# Minibinder variants against an archaeal adenylate kinase

The target was an archaeal adenylate kinase, an enzyme that transfers phosphate between adenine nucleotides. The site spanned helices, strands and loops, with hydrophobic patches lying among numerous arginines.

Target sequence: MRAVVTGVPGVGKTTVMNIVAERSGYRIVNFGDLMLEIARERGLVSHRDEIRRLPMEVQRALQMEAGERIGKMADVLVDTHMTIKTPFGYLPGLPEWVLKAISPGLLIIIEASPEEILARRVRDSTRMREAEELRSIEEHQMVNRMAAFAYAALTGAFVLMVENREGRPEEAAERILEVLGYGGD

Starting 64-residue minibinder: ELLTKKEVKEIAKKMAEFKYFYYINPNDPNLTEDDVINKLQFAFQFYPGDDEATEEMEDFLESL

Modelled complex:
């Protein structure tokens, strides 16, 4: 199966994905690493930091080819972003043409309480900003659910929300493993 | 078409000064809202497991 895995910064997505991959044999595909690999194969870059300098039409081509390569894979966890928060509203993190190329069967949202997420983030915040940041995190997780359902309508994928509680990443991974057919075994 | 041509140019000027987006040409007379959107999508797709880069990009966007 092809599963897209998302979560806001601080949710613990990488830890959960590593446990799922280890216990299922699923391959983790980082979308950025795949785009870099394609760019290197095509002689477009020598170093990772050069990818940002590529013309926008070339960057779009890398996004499309990465999606197409993933769409030919089996048993993969695709690491990407569901949405992008902007001051003008939320933007889909996966344009429709990339999403359709990936052709996922499952869309996984790793979630956690806003308080746990804020505590895990590296950036320091003042007490005057804390309530605003908590509401922002809560809103972003809700918007990710909405976007995932919209993506499901376009692809026929199922949507799975999984809570990652502090100190319990194995429980979040087990929920995913059960859906993938590896639960309890 | 949420953004006017003026807004597209103003956002692109700020993006051109930021380390995750700096290779955008704000003086391109053909620059569109879709070009800005794709640049954002590309950058976020390039750093999906990097919480620090994601937070930096989000803070930049909030400052717009």
């Amino acid at each position: 199966m092809r599963a897209v895995v998302t979560g806001v910064p601080g949710v613990g997505k990488t830890t959960v994905m590593n446990i799922v991959a280890e216990r299922s044999g699923y391959r983790i595909v980082n979308f950025g690493d795949l785009m870099l690999e394609i760019a290197r194969e095509r002689g477009l870059v020598s170093h990772r930091d050069e990818i940002r300098r590529l013309p926008m039409e070339v960057q779009r081509a890398l996004q499309m080819e990465a999606g197409e390569r993933i769409g030919k894979m089996a048993d993969v966890l695709v690491d990407t972003h569901m949405t992008i928060k902007t001051p003008f509203g939320y933007l889909p993190g996966l344009p429709e043409w990339v999403l359709k190329a990936i052709s996922p069967g499952l869309l996984i949202i790793i979630e956690a309480s806003p308080e746990e997420i804020l505590a895990r983030r590296v950036r320091d915040s003042t007490r005057m900003r804390e309530a605003e940041e908590l509401r922002s995190i809560e809103e972003h997780q809700m918007v990710n659910r909405m976007a995932a359902f919209a993506y499901a309508a376009l692809t026929g994928a199922f949507v799975l929300m999984v809570e990652n509680r502090e100190g319990r990443p194995e429980e979040a991974a087990e929920r995913i493993l059960e859906v993938l057919g590896y639960g309890g075994d | 078409e949420l953004l006017t041509k003026k807004e597209v140019k103003e956002i692109a000027k700020k993006m051109a000064e930021f380390k995750y987006f700096y290779y955008i040409n704000p003086n391109d007379p053909n620059l569109t809202e879709d070009d800005v959107i794709n640049k954002l999508q590309f950058a976020f797709q390039f750093y999906p497991g990097d919480d620090e880069a994601t937070e930096e990009m989000e803070d930049f966007l909030e400052s717009l």

All structures were computed, and every statement about binding rests on a prediction for the interface, not a measurement. Each step mutated the incumbent, the best binder so far, and was compared with it.

## Step 1: F44->L/E55->W

Binder F44, in helix 2, rested against target H81 and I84, while E55, in helix 3, lay against target P9, R121 and R123. The pair was predicted to impair binding severely and was dropped. The variant could not be placed reliably on the target, leaving the cause unresolved.

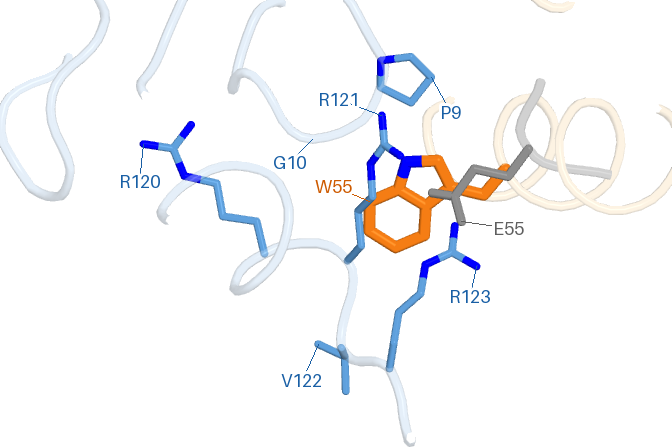
E55->W (old side chain gray, new orange) is shown with target P9, R121 and R123 (blue). Only one of the repeated predictions is pictured each time, with dashes for its possible hydrogen bonds; a bond that most other predictions lack is treated as absent in the text.

## Step 2: D59->V

In binder helix 3, D59 formed a salt bridge with target R123. Predicted binding was essentially unchanged, so the incumbent stayed. Valine still touched R123, suggesting that the charge pairing was dispensable.

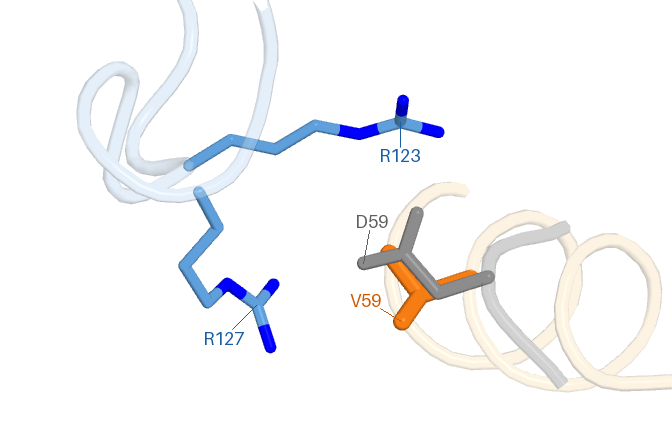
D59->V is shown beside target R123 and R127.

## Step 3: Q45->F

Binder Q45, in helix 2, contacted target F31 and hydrogen-bonded to Q63 and the G32 and G93 backbones. Phenylalanine was predicted to impair binding and was discarded. It reached target L94, P95 and V98 but lost the bonds to Q63 and G93, for which hydrophobic contact apparently could not compensate.

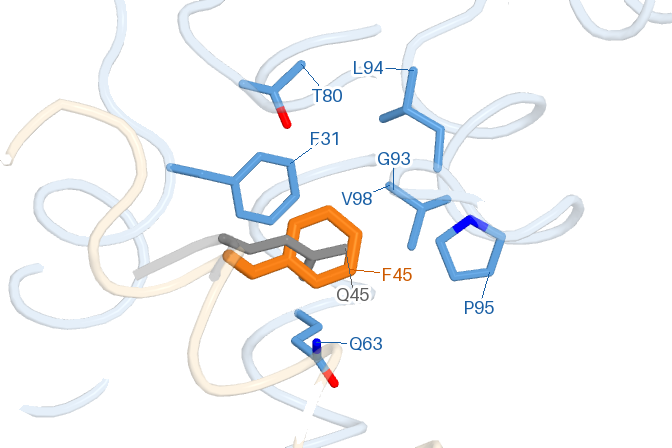
Q45->F appears among target F31, Q63, G93 and P95.

## Step 4: T54->Y/E55->D

Both helix 3 residues touched target P9; T54 also hydrogen-bonded to target H81, and E55 reached target R121 and R123. The mutations were predicted to impair binding and were not kept. Tyrosine lost the hydrogen bond, and the shorter aspartate fell away from the arginines. Either loss may have mattered.

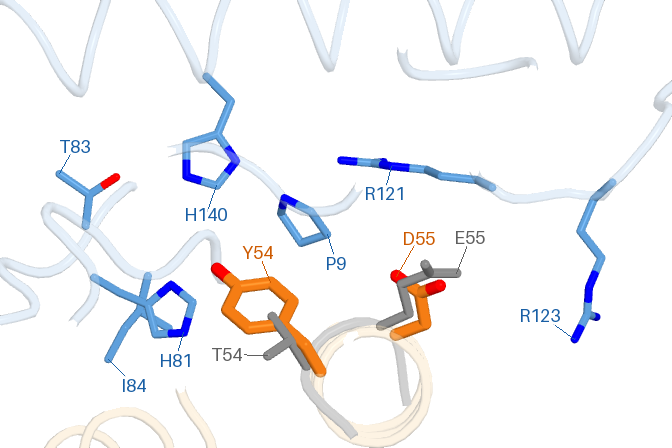
T54->Y/E55->D is shown with target P9, H81, R121 and R123.

## Step 5: N38->D/P48->R

Binder N38, in helix 2, touched target R60. Loop residue P48 sat against target N30, D79 and T80, its backbone bonded to K13. This combination was predicted to impair binding, and the incumbent remained. The aspartate formed a salt bridge with target R60, as did the arginine with D79, but the arginine also approached target K13. Repulsion there may have outweighed both bridges.

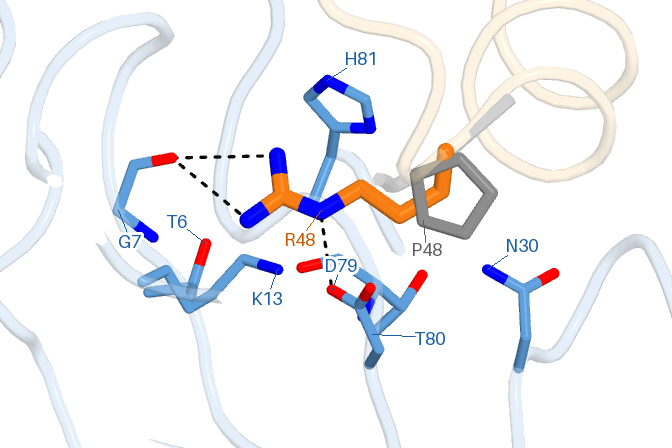
P48->R appears with target K13, N30, D79 and H81.

## Step 6: I11->M/Q45->I

Binder I11, in helix 1, leaned on target F88, while Q45 bonded to target G32, Q63 and G93. The variant was predicted to impair binding and was set aside. Methionine preserved the F88 contact, whereas isoleucine touched only target F31, making the lost hydrogen bonds a plausible cause.

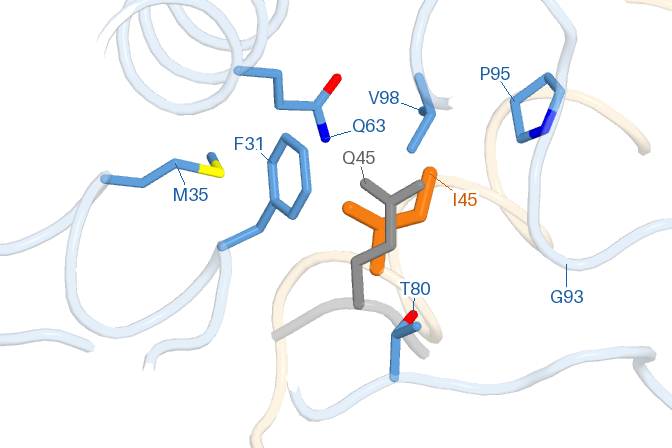
Q45->I is shown among target F31, Q63 and G93.

## Step 7: N38->W

Binder N38 contacted only target R60. Tryptophan left predicted binding about level and was not adopted. It spread across target M56, Q59, R60 and Q63, hydrogen-bonding to the last. Binder F42 and Q45 lost contacts, however, which may have cancelled the gain.

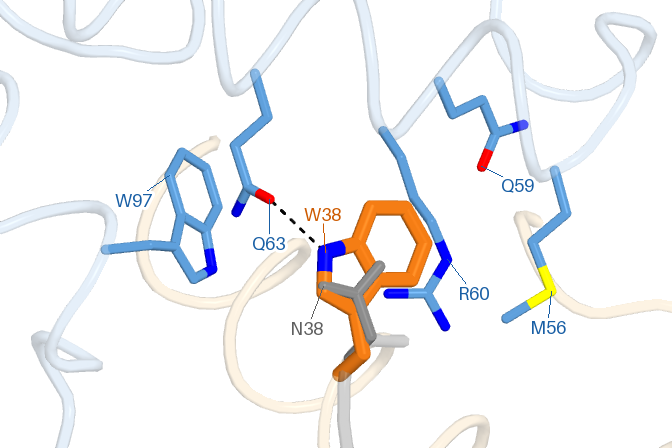
N38->W appears beside target M56, Q59, R60 and Q63.

## Step 8: K39->Y

Binder K39, in helix 2, lay against target M56. The mutation was predicted to have little effect on binding, and lysine stayed. Tyrosine met the same methionine, its ring presumably standing in for the nonpolar stem of lysine.

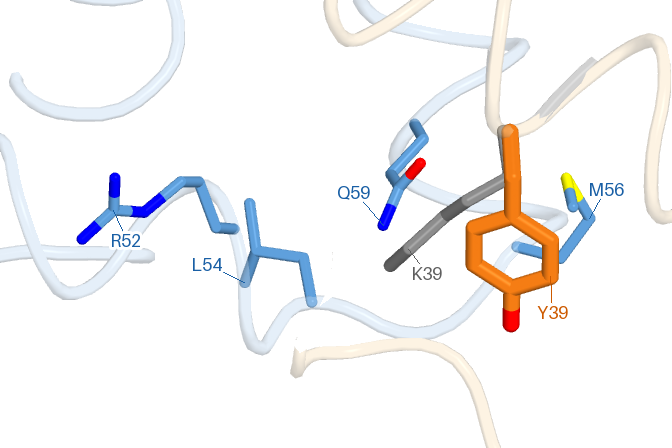
K39->Y is shown near target R52, M56 and Q59.

## Step 9: D35->M/E58->I

Binder D35, in helix 2, touched target M56 and paired with R60; E58, in helix 3, only grazed target P9 and H140. Together the mutations were predicted to impair binding, and neither was retained. Methionine kept the M56 contact and isoleucine settled against P9, but the salt bridge disappeared. Removing two acidic groups may have suited this arginine-rich site poorly.

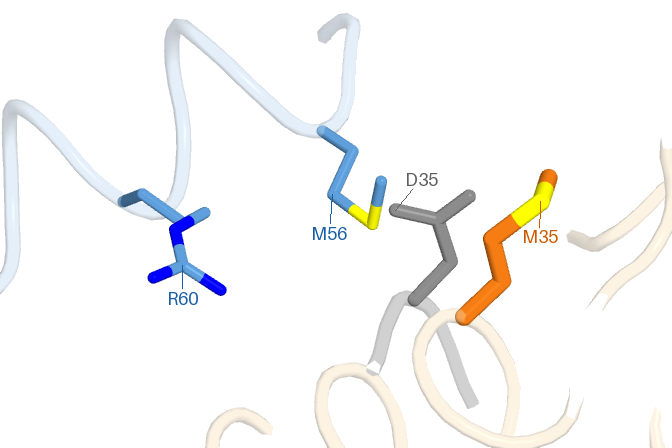
D35->M appears with target M56 and R60.

## Step 10: Y23->G

Binder loop residue Y23 rested on target R52 and R53. Glycine was predicted to improve binding, and the variant became the incumbent. It scarcely reached R52, but binder I24 now met target M56 and the binder's P48 backbone bonded to target H81. A smaller, more flexible residue may have let the binder seat better.

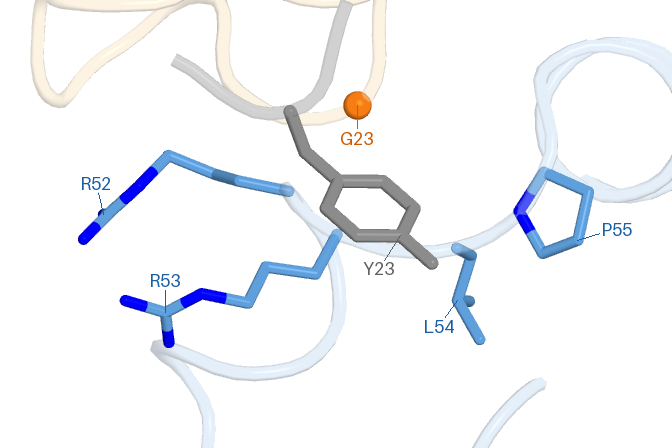
Y23->G is shown beside target R52 and R53.

## Step 11: N38->F/F46->L

In binder helix 2, N38 touched target R60, and F46 contacted target G32, M35, R48 and I51. The pair was predicted to improve binding and was carried forward. Phenylalanine covered target M56, Q59, R60 and Q63. Leucine retained the M35, R48 and I51 contacts and added a backbone hydrogen bond to R48. Broader coverage or an easier fit could explain the gain, as neither mutation was tested alone.

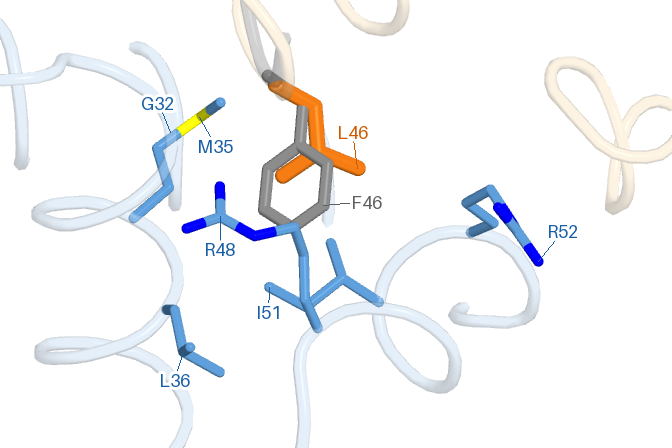
F46->L appears among target G32, M35, R48 and I51.

## Step 12: Y20->I/Y22->Q

In the loop after binder helix 1, Y20 only brushed target R52, while Y22 lay against target R52 and R53. These mutations were predicted to impair binding greatly and were rejected. Isoleucine remained peripheral, and glutamine kept both contacts while hydrogen-bonding to R52. The local contacts did not explain so large a penalty; Y20 may have supported the loop's shape.

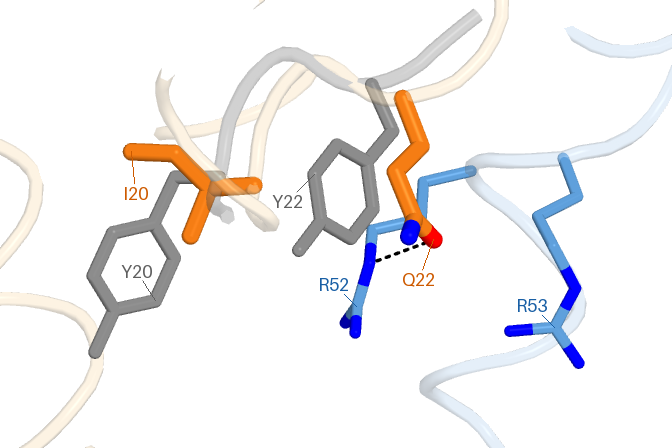
Y20->I/Y22->Q is shown with target R52 and R53.

## Step 13: P48->A

Binder P48 still contacted target K13, N30, D79 and T80. With alanine, predicted binding hardly moved, and proline stayed. A backbone bond to target N30 replaced those contacts. This tolerance suggested that step 5 suffered from the introduced residues more than from losing proline.

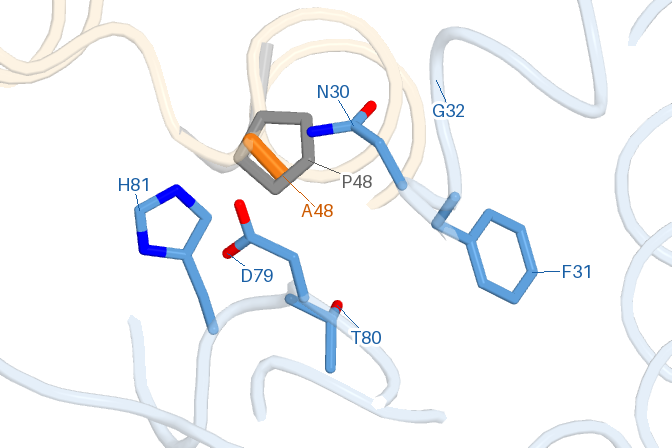
P48->A appears near target N30, D79 and T80.

## Step 14: Q45->H

Binder Q45 lay against target F31 and Q63, bonded to G32, Q63 and G93. Histidine was predicted to impair binding and was not kept. It preserved those hydrogen bonds but fitted less closely against Q63. Since three different replacements fared worse, glutamine's shape probably mattered along with its polarity.

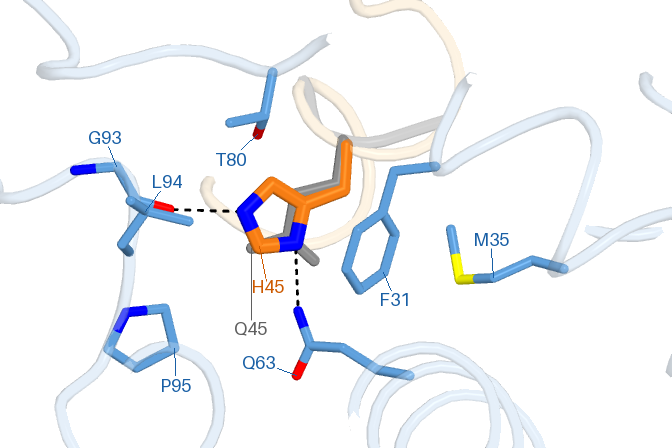
Q45->H is shown among target F31, Q63 and G93.

## Step 15: Y22->D/I37->F

Binder Y22 rested on target R52 and R53, and I37, in helix 2, touched target L91. The combination was predicted to improve binding and became the incumbent. Aspartate formed salt bridges with both arginines, while phenylalanine stayed against L91. Charge complementarity was a plausible reason, although the two contributions were not separated.

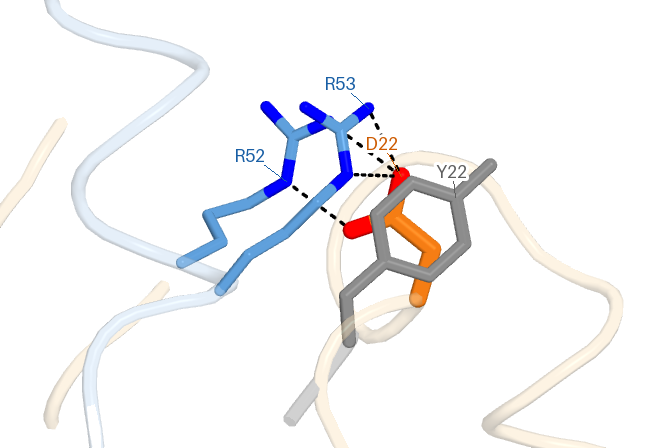
Y22->D appears beside target R52 and R53.

## Step 16: F44->T/Y47->R

Binder F44 contacted target H81 and I84. Loop residue Y47 touched target R48 and hydrogen-bonded to D49 and R52. The pair was predicted to impair binding, so the incumbent stood. Threonine kept its predecessor's partners, but arginine lost the hydrogen bonds and only skimmed target R48 and H81. A positive charge probably fitted poorly among the target's arginines, though losing the F44 ring may also have cost.

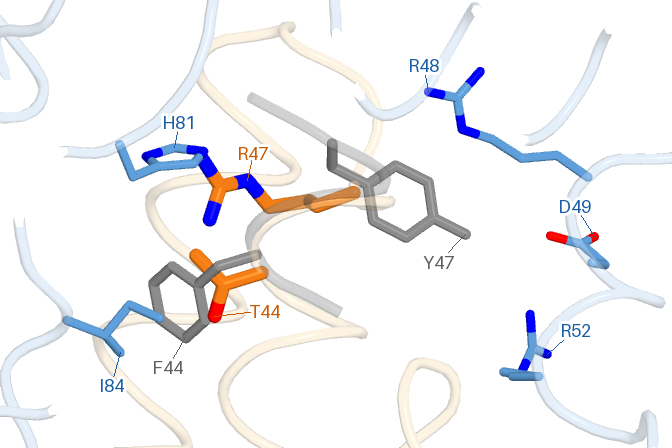
F44->T/Y47->R is shown with target R48, D49, R52, H81 and I84.

## Step 17: L40->Y

Binder L40, in helix 2, made only glancing contact with target I84, T86 and L91. Tyrosine was predicted to leave binding much the same and was not adopted. It also brushed target F88 but apparently remained too peripheral to matter.

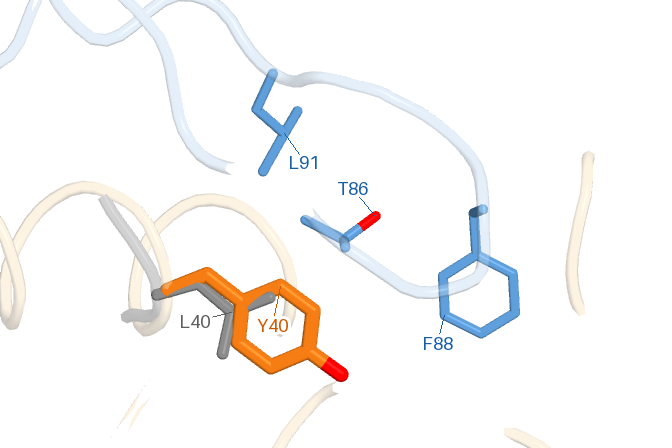
L40->Y appears near target T86, F88 and L91.

## Final design: Y22->D/Y23->G/I37->F/N38->F/F46->L

The incumbent from step 15 was the best overall and was predicted to bind far better than the starting design.

Final sequence: ELLTKKEVKEIAKKMAEFKYFDGINPNDPNLTEDDVFFKLQFAFQLYPGDDEATEEMEDFLESL

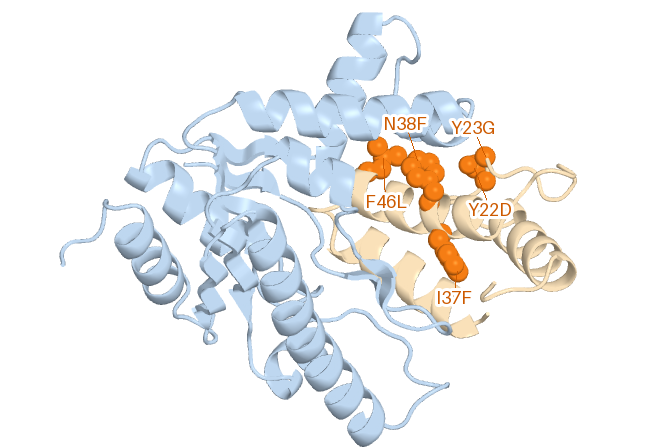
The final complex is shown with the target pale blue, the binder pale orange and the mutated side chains as orange spheres.

## What this target wants from a binder

The predictions favored an interface carried by binder helix 2. Aromatic F37, F38, F42 and F44, with aliphatic L46, covered the surface around target M35, I51, M56, I84 and L91. Among them, binder position 45 preferred glutamine, which bonded to target G32, Q63 and G93.

Around this core, the favored binder had aspartates at 22 and 35 facing target R52, R53 and R60, glycine at 23 and a hydrogen-bonding tyrosine at 47. It also kept T54 and E55 against target P9. Binder positions 39, 40 and 59 tolerated the replacements tried, and 48 tolerated alanine.

The predictions argued most clearly against replacing binder Q45. Paired mutations, whose individual effects remained uncertain, also cautioned against arginine at binder positions 47 or 48, a smaller residue at 44, and replacing Y20, D35, T54 or E55.